The site on this arginine decarboxylase, from the DPANN group of archaea, poses a mixed chemical problem. A helix exposes methionine, isoleucine and leucine side chains among polar neighbours, and the adjoining loops carry charges of both signs. A binder has to cover the greasy surface while accommodating the polar groups around it.

Target sequence: MKSIITYGIGYGKSREMAEINAQLDARVDKIKIKKLEKLEIPRCELVESKKELEKLKGDFSGIVLQNCAKSDVFSCLAFGVTEDKVFIGKGKAAGKKAEEQAIYEAKKAAGDKLESLQQILAEAPYKKDQYGCAIVALILV

Starting binder, an 81-residue miniprotein: MLEFVDEKIATKKDKKGKEFSLTLRLYKDEDDPGKVLTRIFNSKGDELDESNLSVSSEDDMYDRYGSLAEFVIDVYADSNN

Predicted starting complex, target first:
């Protein structure tokens, strides 16, 4: 099982436009991501690659985390890798706390079995009178 | 400086069954070859919004432009009264 991770940021005069621009930037516009029921997956290689996503179409299992607002926005996924599983932490808080929250959740879930940690962060600094959207995603392929 | 590349008209029926259209205009940034801009207009010629994207090739540019058109027409058609 191979997992692809990606991030995107986008801006717009409307929330919807910022979301579209972020999805296009992340290269997830041609796939539908069916939400995982648990924040854990079997051990796999996590590859950050927009190029591989550009080739995908259809339905895939995974996680999408996004934040859209007229403010600084951040989204982060963290991956606690163990011998047999990858545990996933989510962070959507303001500022640096999004990354810290995601890392904390992944480390806590993996516990003493943690072998390595990987993460992906999207940050969209505020632009005057615009919505910013920060998206991170994991796609199981 | 922006170089005009293409214009596309996207159409869809709105919630009331009326045809709704948008005009998209695609530009290259002559000072930054990996960047493209798409401006989005309503049928009255008012600029509604824009999309700024990084692209890796001309094929990627046209692919992103096509995806954008599909997405924005769905959004604006459904939100129009």
């Amino acid at each position: 099982m191979k997992s692809i991770i990606t991030y995107g940021i986008g801006y717009g005069k409307s929330r919807e436009m910022a979301e579209i621009n972020a999805q296009l930037d992340a290269r997830v516009d041609k796939i539908k991501i069916k939400k995982l029921e648990k924040l854990e997956i079997p051990r796999c290689e996590l590859v950050e690659s927009k190029k591989e996503l550009e080739k995908l179409k259809g339905d895939f299992s995974g996680i999408v985390l996004q934040n859209c607002a007229k403010s600084d926005v951040f989204s982060c996924l963290a991956f606690g890798v163990t011998e047999d599983k990858v545990f996933i932490g989510k962070g959507k808080a303001a500022g640096k706390k999004a990354e810290e929250q995601a890392i904390y959740e992944a480390k806590k879930a993996a516990g003493d079995k943690l072998e390595s940690l990987q993460q992906i962060l999207a940050e969209a600094p505020y632009k005057k009178d615009q919505y910013g959207c920060a998206i991170v995603a994991l796609i199981l392929v | 400086m922006l170089e005009f590349v293409d214009e596309k008209i996207a159409t869809k029926k709105d919630k009331k069954g009326k045809e709704f259209s948008l005009t998209l205009r695609l530009y290259k940034d002559e000072d930054d070859p990996g960047k493209v801009l798409t401006r989005i207009f309503n049928s009255k010629g008012d600029e509604l919004d824009e999309s700024n994207l990084s692209v890796s090739s001309e094929d990627d540019m046209y692919d992103r432009y096509g995806s954008l058109a599909e997405f924005v027409i769905d959004v604006y058609a459904d939100s129009n009264n």

All structures and outcomes here are computed, with nothing measured at the bench.

The binder presents its third and fourth strands and its helix to the target's helical Met17, Ile20, Asn21 and Leu24, and to the loop bearing Arg27, Asp29 and Lys30. Each trial is compared with the parent sequence, the best design up to that point.

## Trial 1: Arg64 and Phe71

The binder helix takes leucine in place of Arg64 and methionine in place of Phe71. Arg64 forms a salt bridge with target Asp29, hydrogen-bonds to the Leu24 backbone and lies against Arg27, close to the positive charges of that residue and Lys30. Phe71 rests on target Ile20 and Asp29.

The modelled interface deteriorates sharply, and no reliable binding arrangement emerges. Leucine cannot make arginine's polar bonds, a plausible cost, but this trial cannot separate the two swaps.

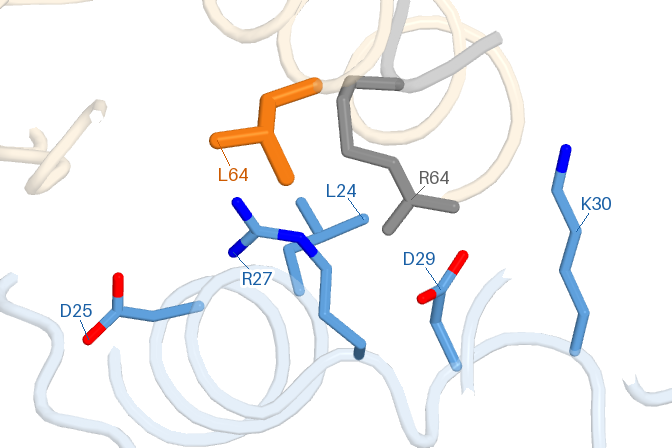
Leucine (orange) in place of binder Arg64 (gray), with target Leu24, Asp25, Arg27, Asp29 and Lys30 (blue). Dashes in these pictures mark polar contacts in a single prediction; the discussion ignores those that don't recur across predictions.

## Trial 2: Ser79

Methionine goes in place of Ser79, a position late in the binder helix with no consistent target contact.

The swap is predicted to boost binding, and Met79 joins the parent sequence. It finds no lasting partner either, so contacts do not explain the gain. Methionine's greater preference for helices may contribute.

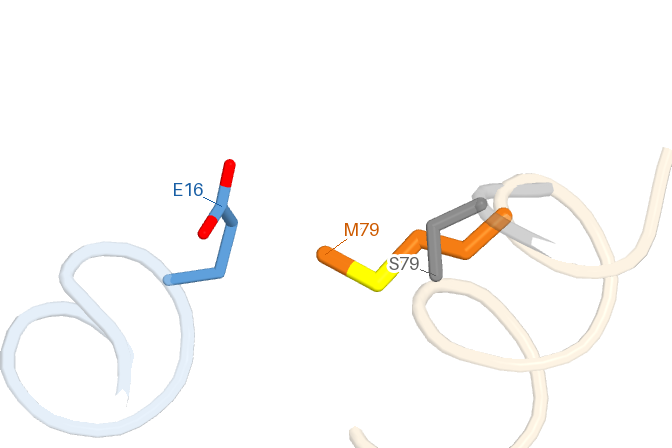
Methionine in place of binder Ser79, with target Glu16.

## Trial 3: Gly34

A binder loop receives serine in place of Gly34, which lies clear of the target.

The modelled interface is essentially unchanged, and the parent keeps glycine. Serine also stays out of contact, and the loop apparently tolerates a small side chain.

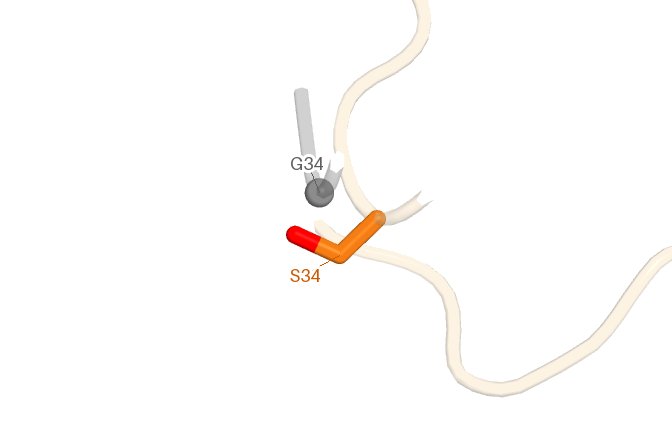
Serine in place of binder Gly34, with no target residue near enough to draw.

## Trial 4: Leu53 and Leu68

This trial pairs lysine in place of Leu53 with methionine in place of Leu68. From the binder's fourth strand and helix respectively, both leucines touch target Leu24, and Leu53 also reaches Asp25.

Together the swaps are predicted to diminish binding severely, leaving the binder's placement uncertain. A charge beside Leu24 could be costly, as could a reshaped side chain at 68, and either or both may be responsible.

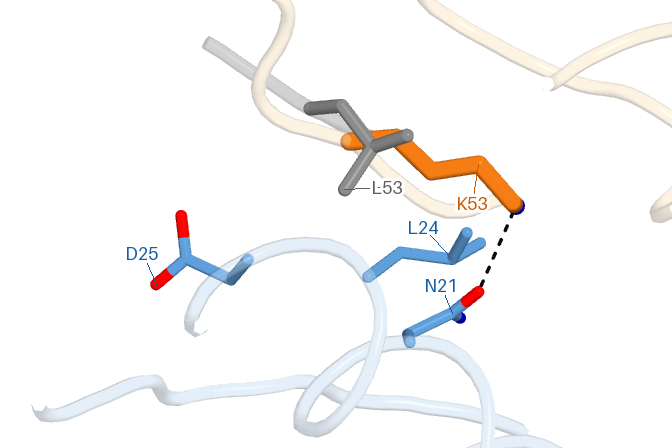
Lysine in place of binder Leu53, with target Asn21, Leu24 and Asp25.

## Trial 5: Ile40

The binder's third strand gets leucine in place of Ile40, which sits against target Met17.

The modelled interface deteriorates greatly, with no dependable docking. The two side chains are isomers, so shape is the likely issue: isoleucine branches at the beta carbon, which suits a strand and puts its bulk in a different place.

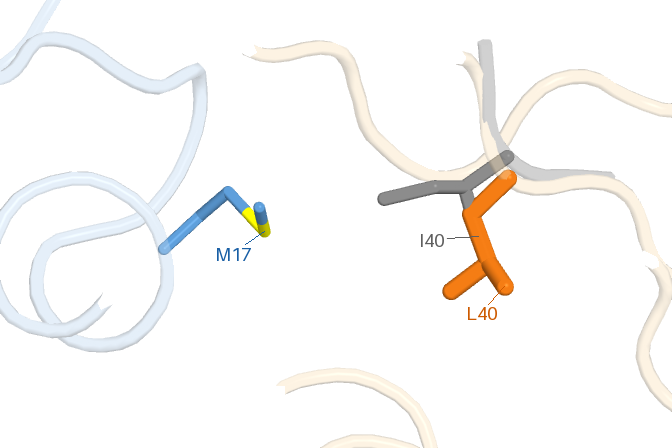
Leucine in place of binder Ile40, laid onto the earlier design's pose, with target Met17.

## Trial 6: Tyr76

Next comes histidine in place of Tyr76, a binder helix residue that only grazes target Ser14.

Predicted binding diminishes steeply, and the complex has no convincing arrangement. So light a contact does not account for this. The larger ring may support the binder's own structure, though that is conjecture.

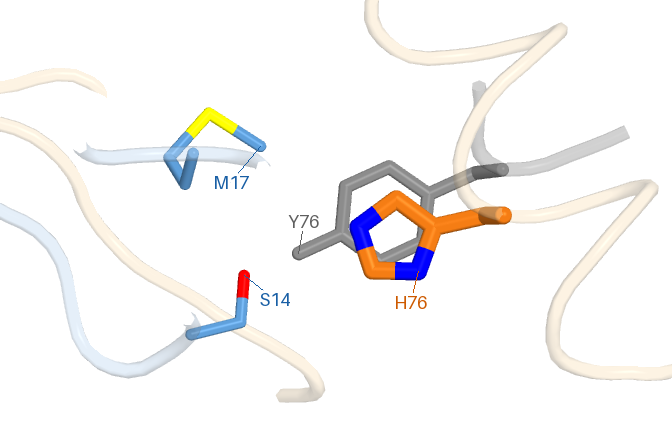
Histidine in place of binder Tyr76, with target Ser14 and Met17.

## Trial 7: Asp49 and Val72

Two aromatics enter the binder, tyrosine in place of Asp49 and phenylalanine in place of Val72. Asp49, on the fourth strand, touches target Gly12, Lys13 and Met17 and hydrogen-bonds to the Lys13 backbone. Val72 meets Met17 from the helix.

The modelled interface deteriorates drastically, and the binder cannot be placed with confidence. The rings may crowd Met17, and Asp49's hydrogen bond may be lost, but neither swap is tested alone.

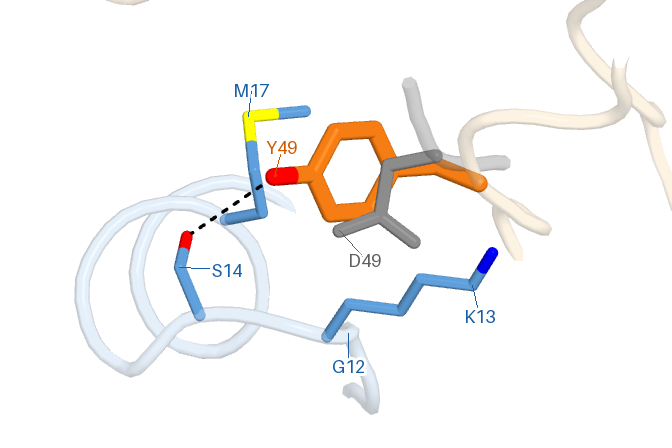
Tyrosine in place of binder Asp49, with target Gly12, Lys13, Ser14 and Met17.

## Trial 8: Ile40

Here valine stands in place of Ile40, the binder strand residue against target Met17.

This is predicted to diminish binding, so isoleucine stays. Val40 only brushes Met17, and new hydrogen bonds from binder Asp49 and Tyr76 to target Ser14 do not compensate. Valine keeps the beta branch but is a carbon short. Taken with the larger loss for leucine, this suggests that both branching and reach matter.

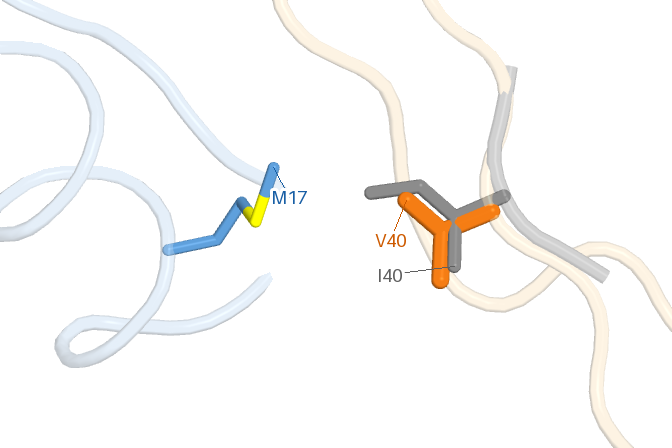
Valine in place of binder Ile40, with target Met17.

## Trial 9: Glu50 and Ser54

The binder's fourth strand takes leucine in place of Glu50 and glutamate in place of Ser54. Both original residues hydrogen-bond through their backbones, to target Asn21 and Arg27 respectively.

The pair is predicted to diminish binding heavily, and no trustworthy docking remains. Since both new residues retain those backbone groups, the contacts offer no direct explanation. One or both side chains may disturb how the strand sits.

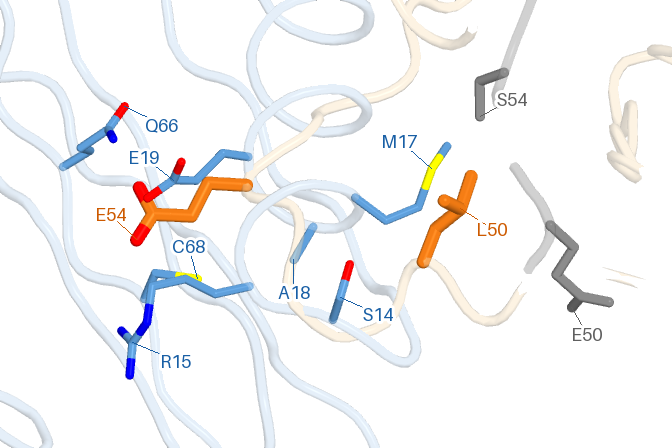
Leucine and glutamate in place of binder Glu50 and Ser54, laid onto the earlier design's pose, with target Ser14, Arg15, Met17, Ala18, Glu19, Gln66 and Cys68.

## Trial 10: Glu50

Arginine in place of Glu50 reverses the charge of the binder residue whose backbone bonds to target Asn21.

The modelled interface deteriorates markedly. The binder shifts, and Arg50 makes backbone-to-backbone hydrogen bonds with target Leu117 and Gln119 while touching Gln118. Binder Leu53 loses target Asp25, Ser54 loses its bond to Arg27, and Arg64 loses its salt bridge to Asp29. Glutamate probably helps favor the original placement, even though its own bond uses the backbone.

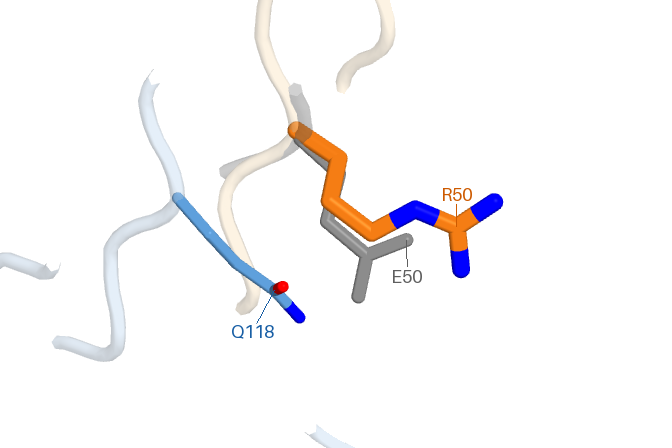
Arginine in place of binder Glu50, with the old binder laid onto the new pose and target Gln118 drawn.

## Trial 11: Phe71

Methionine in place of Phe71 now comes alone, at the binder helix position touching target Ile20 and Asp29.

It is predicted to boost binding greatly, and Met71 enters the parent sequence. It keeps both contacts and adds target Gln23 and Leu24. A flexible chain probably follows this helical surface better than a rigid ring. The result also points to the loss of Arg64 as the likely problem in trial 1.

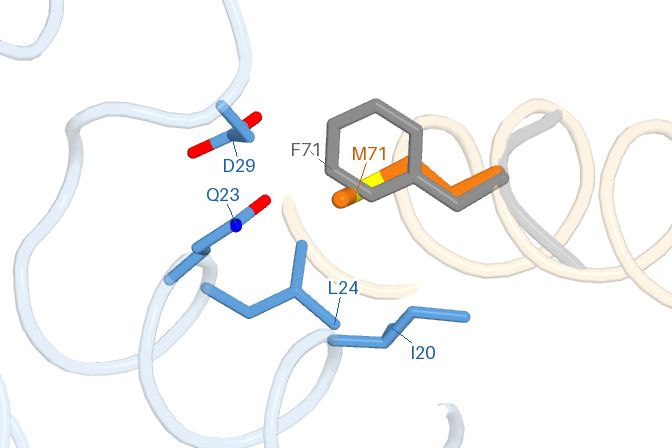
Methionine in place of binder Phe71, with target Ile20, Gln23, Leu24 and Asp29.

## Trial 12: Ser54

The swap is asparagine in place of Ser54, the binder residue whose backbone hydrogen-bonds to target Arg27.

Predicted binding holds about level, and the parent retains serine. Asn54 makes the same backbone bond, so another neutral polar side chain seems acceptable here.

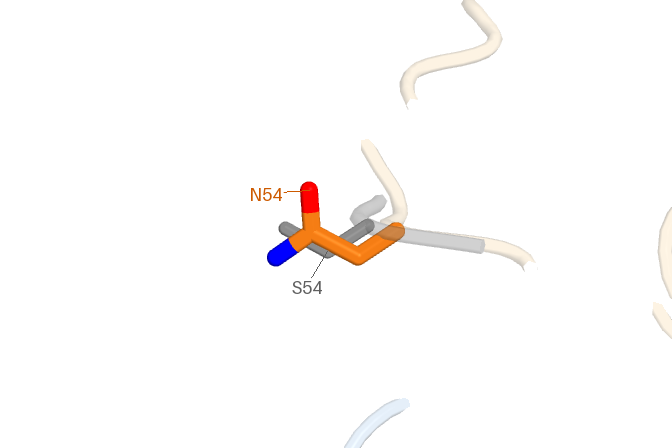
Asparagine in place of binder Ser54, with no target residue near enough to draw.

## Trial 13: Ser54 and Arg64

The binder receives aspartate in place of Ser54 and methionine in place of Arg64. Ser54 supplies the backbone bond to target Arg27, while Arg64 pairs with Asp29, bonds to the Leu24 backbone and leans on Arg27.

The modelled interface deteriorates badly. Asp54 keeps the backbone bond, and Met64 touches target Leu24 and Arg27 but makes neither of arginine's polar bonds. Binder Asp63 also loses its salt bridge to target Lys30, and Met71 loses Asp29. As in trial 1, removing arginine is a reasonable suspect, although an acid at 54 also features in trial 9 and may share the blame.

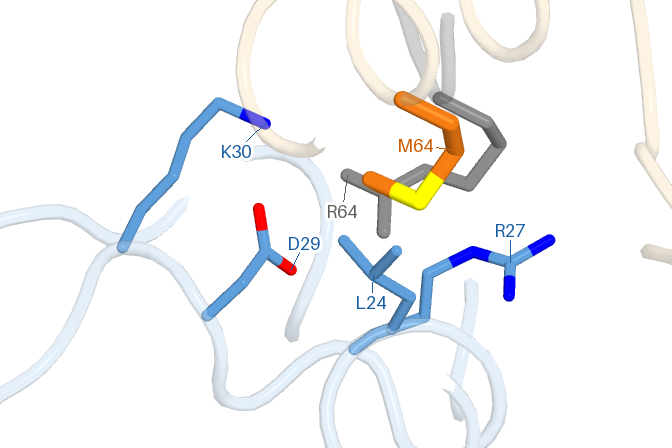
Methionine in place of binder Arg64, with target Leu24, Arg27, Asp29 and Lys30.

## Trial 14: Leu68

The binder helix carries valine in place of Leu68, which lies against target Leu24.

A large drop in binding is predicted. Val68 still contacts Leu24, but its surroundings adjust: binder Arg64 settles against Leu24, Ser67 touches Asp29, Asp49 bonds to the Ser14 backbone, and Leu53 loses Asp25. Valine is shorter and less suited to a helix, so it probably fills this space poorly.

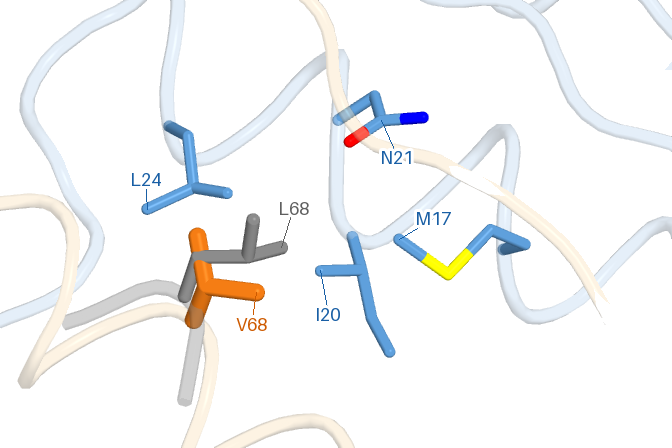
Valine in place of binder Leu68, with target Met17, Ile20, Asn21 and Leu24.

## Trial 15: Leu68

Alanine in place of Leu68 trims the same binder contact with target Leu24 to a methyl group.

Again the modelled interface deteriorates sharply, and leucine stays. Ala68 hardly reaches Leu24. Because alanine suits helices well, lost hydrophobic bulk is the simplest explanation covering both it and valine.

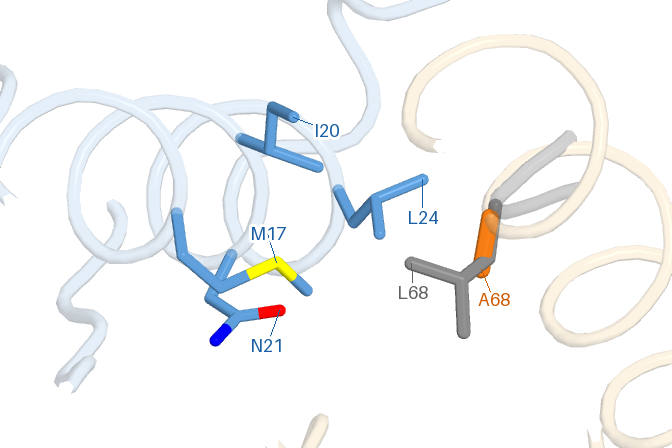
Alanine in place of binder Leu68, with target Met17, Ile20, Asn21 and Leu24.

## Trial 16: Asp63 and Asp74

The binder helix takes serine in place of Asp63 and lysine in place of Asp74. Asp63 forms a salt bridge with target Lys30, whereas Asp74 has no regular partner on the target.

The pair is predicted to boost binding, and both swaps are kept. Ser63 only skims target Asp29, Lys30 and Glu54, and Lys74 remains out of contact. Binder Ser56 now hydrogen-bonds to target Glu54, and Asp60 rests against that glutamate. Binder Arg64 exchanges its bond to the Leu24 backbone for close contact with that residue, while Met71 loses Leu24 and Asp29. Less negative charge may ease the approach to target Glu54, but neither swap can be credited alone.

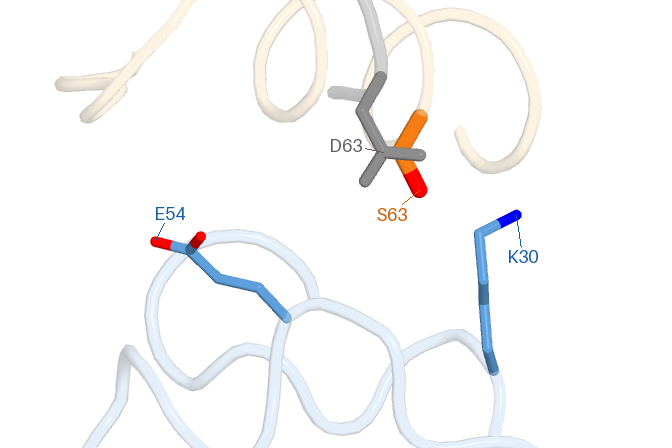
Serine in place of binder Asp63, with target Lys30 and Glu54.

## What the target asks of a binder

The best design overall carries Ser63, Met71, Lys74 and Met79. Its modelled interface is confidently placed and much improved over the start.

Final sequence: MLEFVDEKIATKKDKKGKEFSLTLRLYKDEDDPGKVLTRIFNSKGDELDESNLSVSSEDDMYSRYGSLAEMVIKVYADMNN

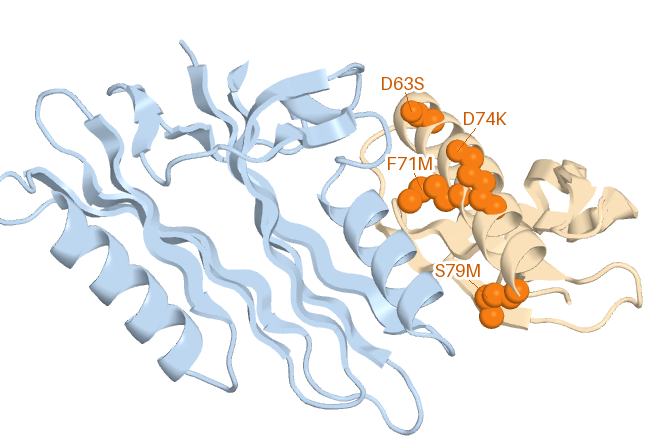
The whole final complex, with the target pale blue, the binder pale orange and the side chains that differ from the start as orange spheres.

The predictions favor closely fitted hydrophobic side chains along the target helix. The clearest cases are binder Ile40 against Met17, Leu68 against Leu24, and flexible Met71 against Ile20 and Gln23. Binder Leu53 and Val72 complete this cover, though neither is varied alone.

Around it, the favored design has Asp49 bonding to the target's Lys13 backbone, Glu50 and Ser51 to Asn21, and a neutral polar residue at 54 to Arg27. Binder Asp60 pairs with target Arg27 and Arg64 with Asp29, while Ser67 bonds to Asp29 and Lys30, and Ser56 to Glu54. The salt bridge to Lys30 appears dispensable. Binder Tyr76 and Met79 are also favored, for reasons their contacts do not reveal.

The predictions argue against shortening or rebranching the side chain at binder position 40, shrinking 68, and putting arginine at 50 or histidine at 76. With less certainty, since the evidence comes from paired swaps, they also disfavor a nonpolar residue at 64, an acid at 54, lysine at 53, and aromatic bulk at 49 and 72 around target Met17.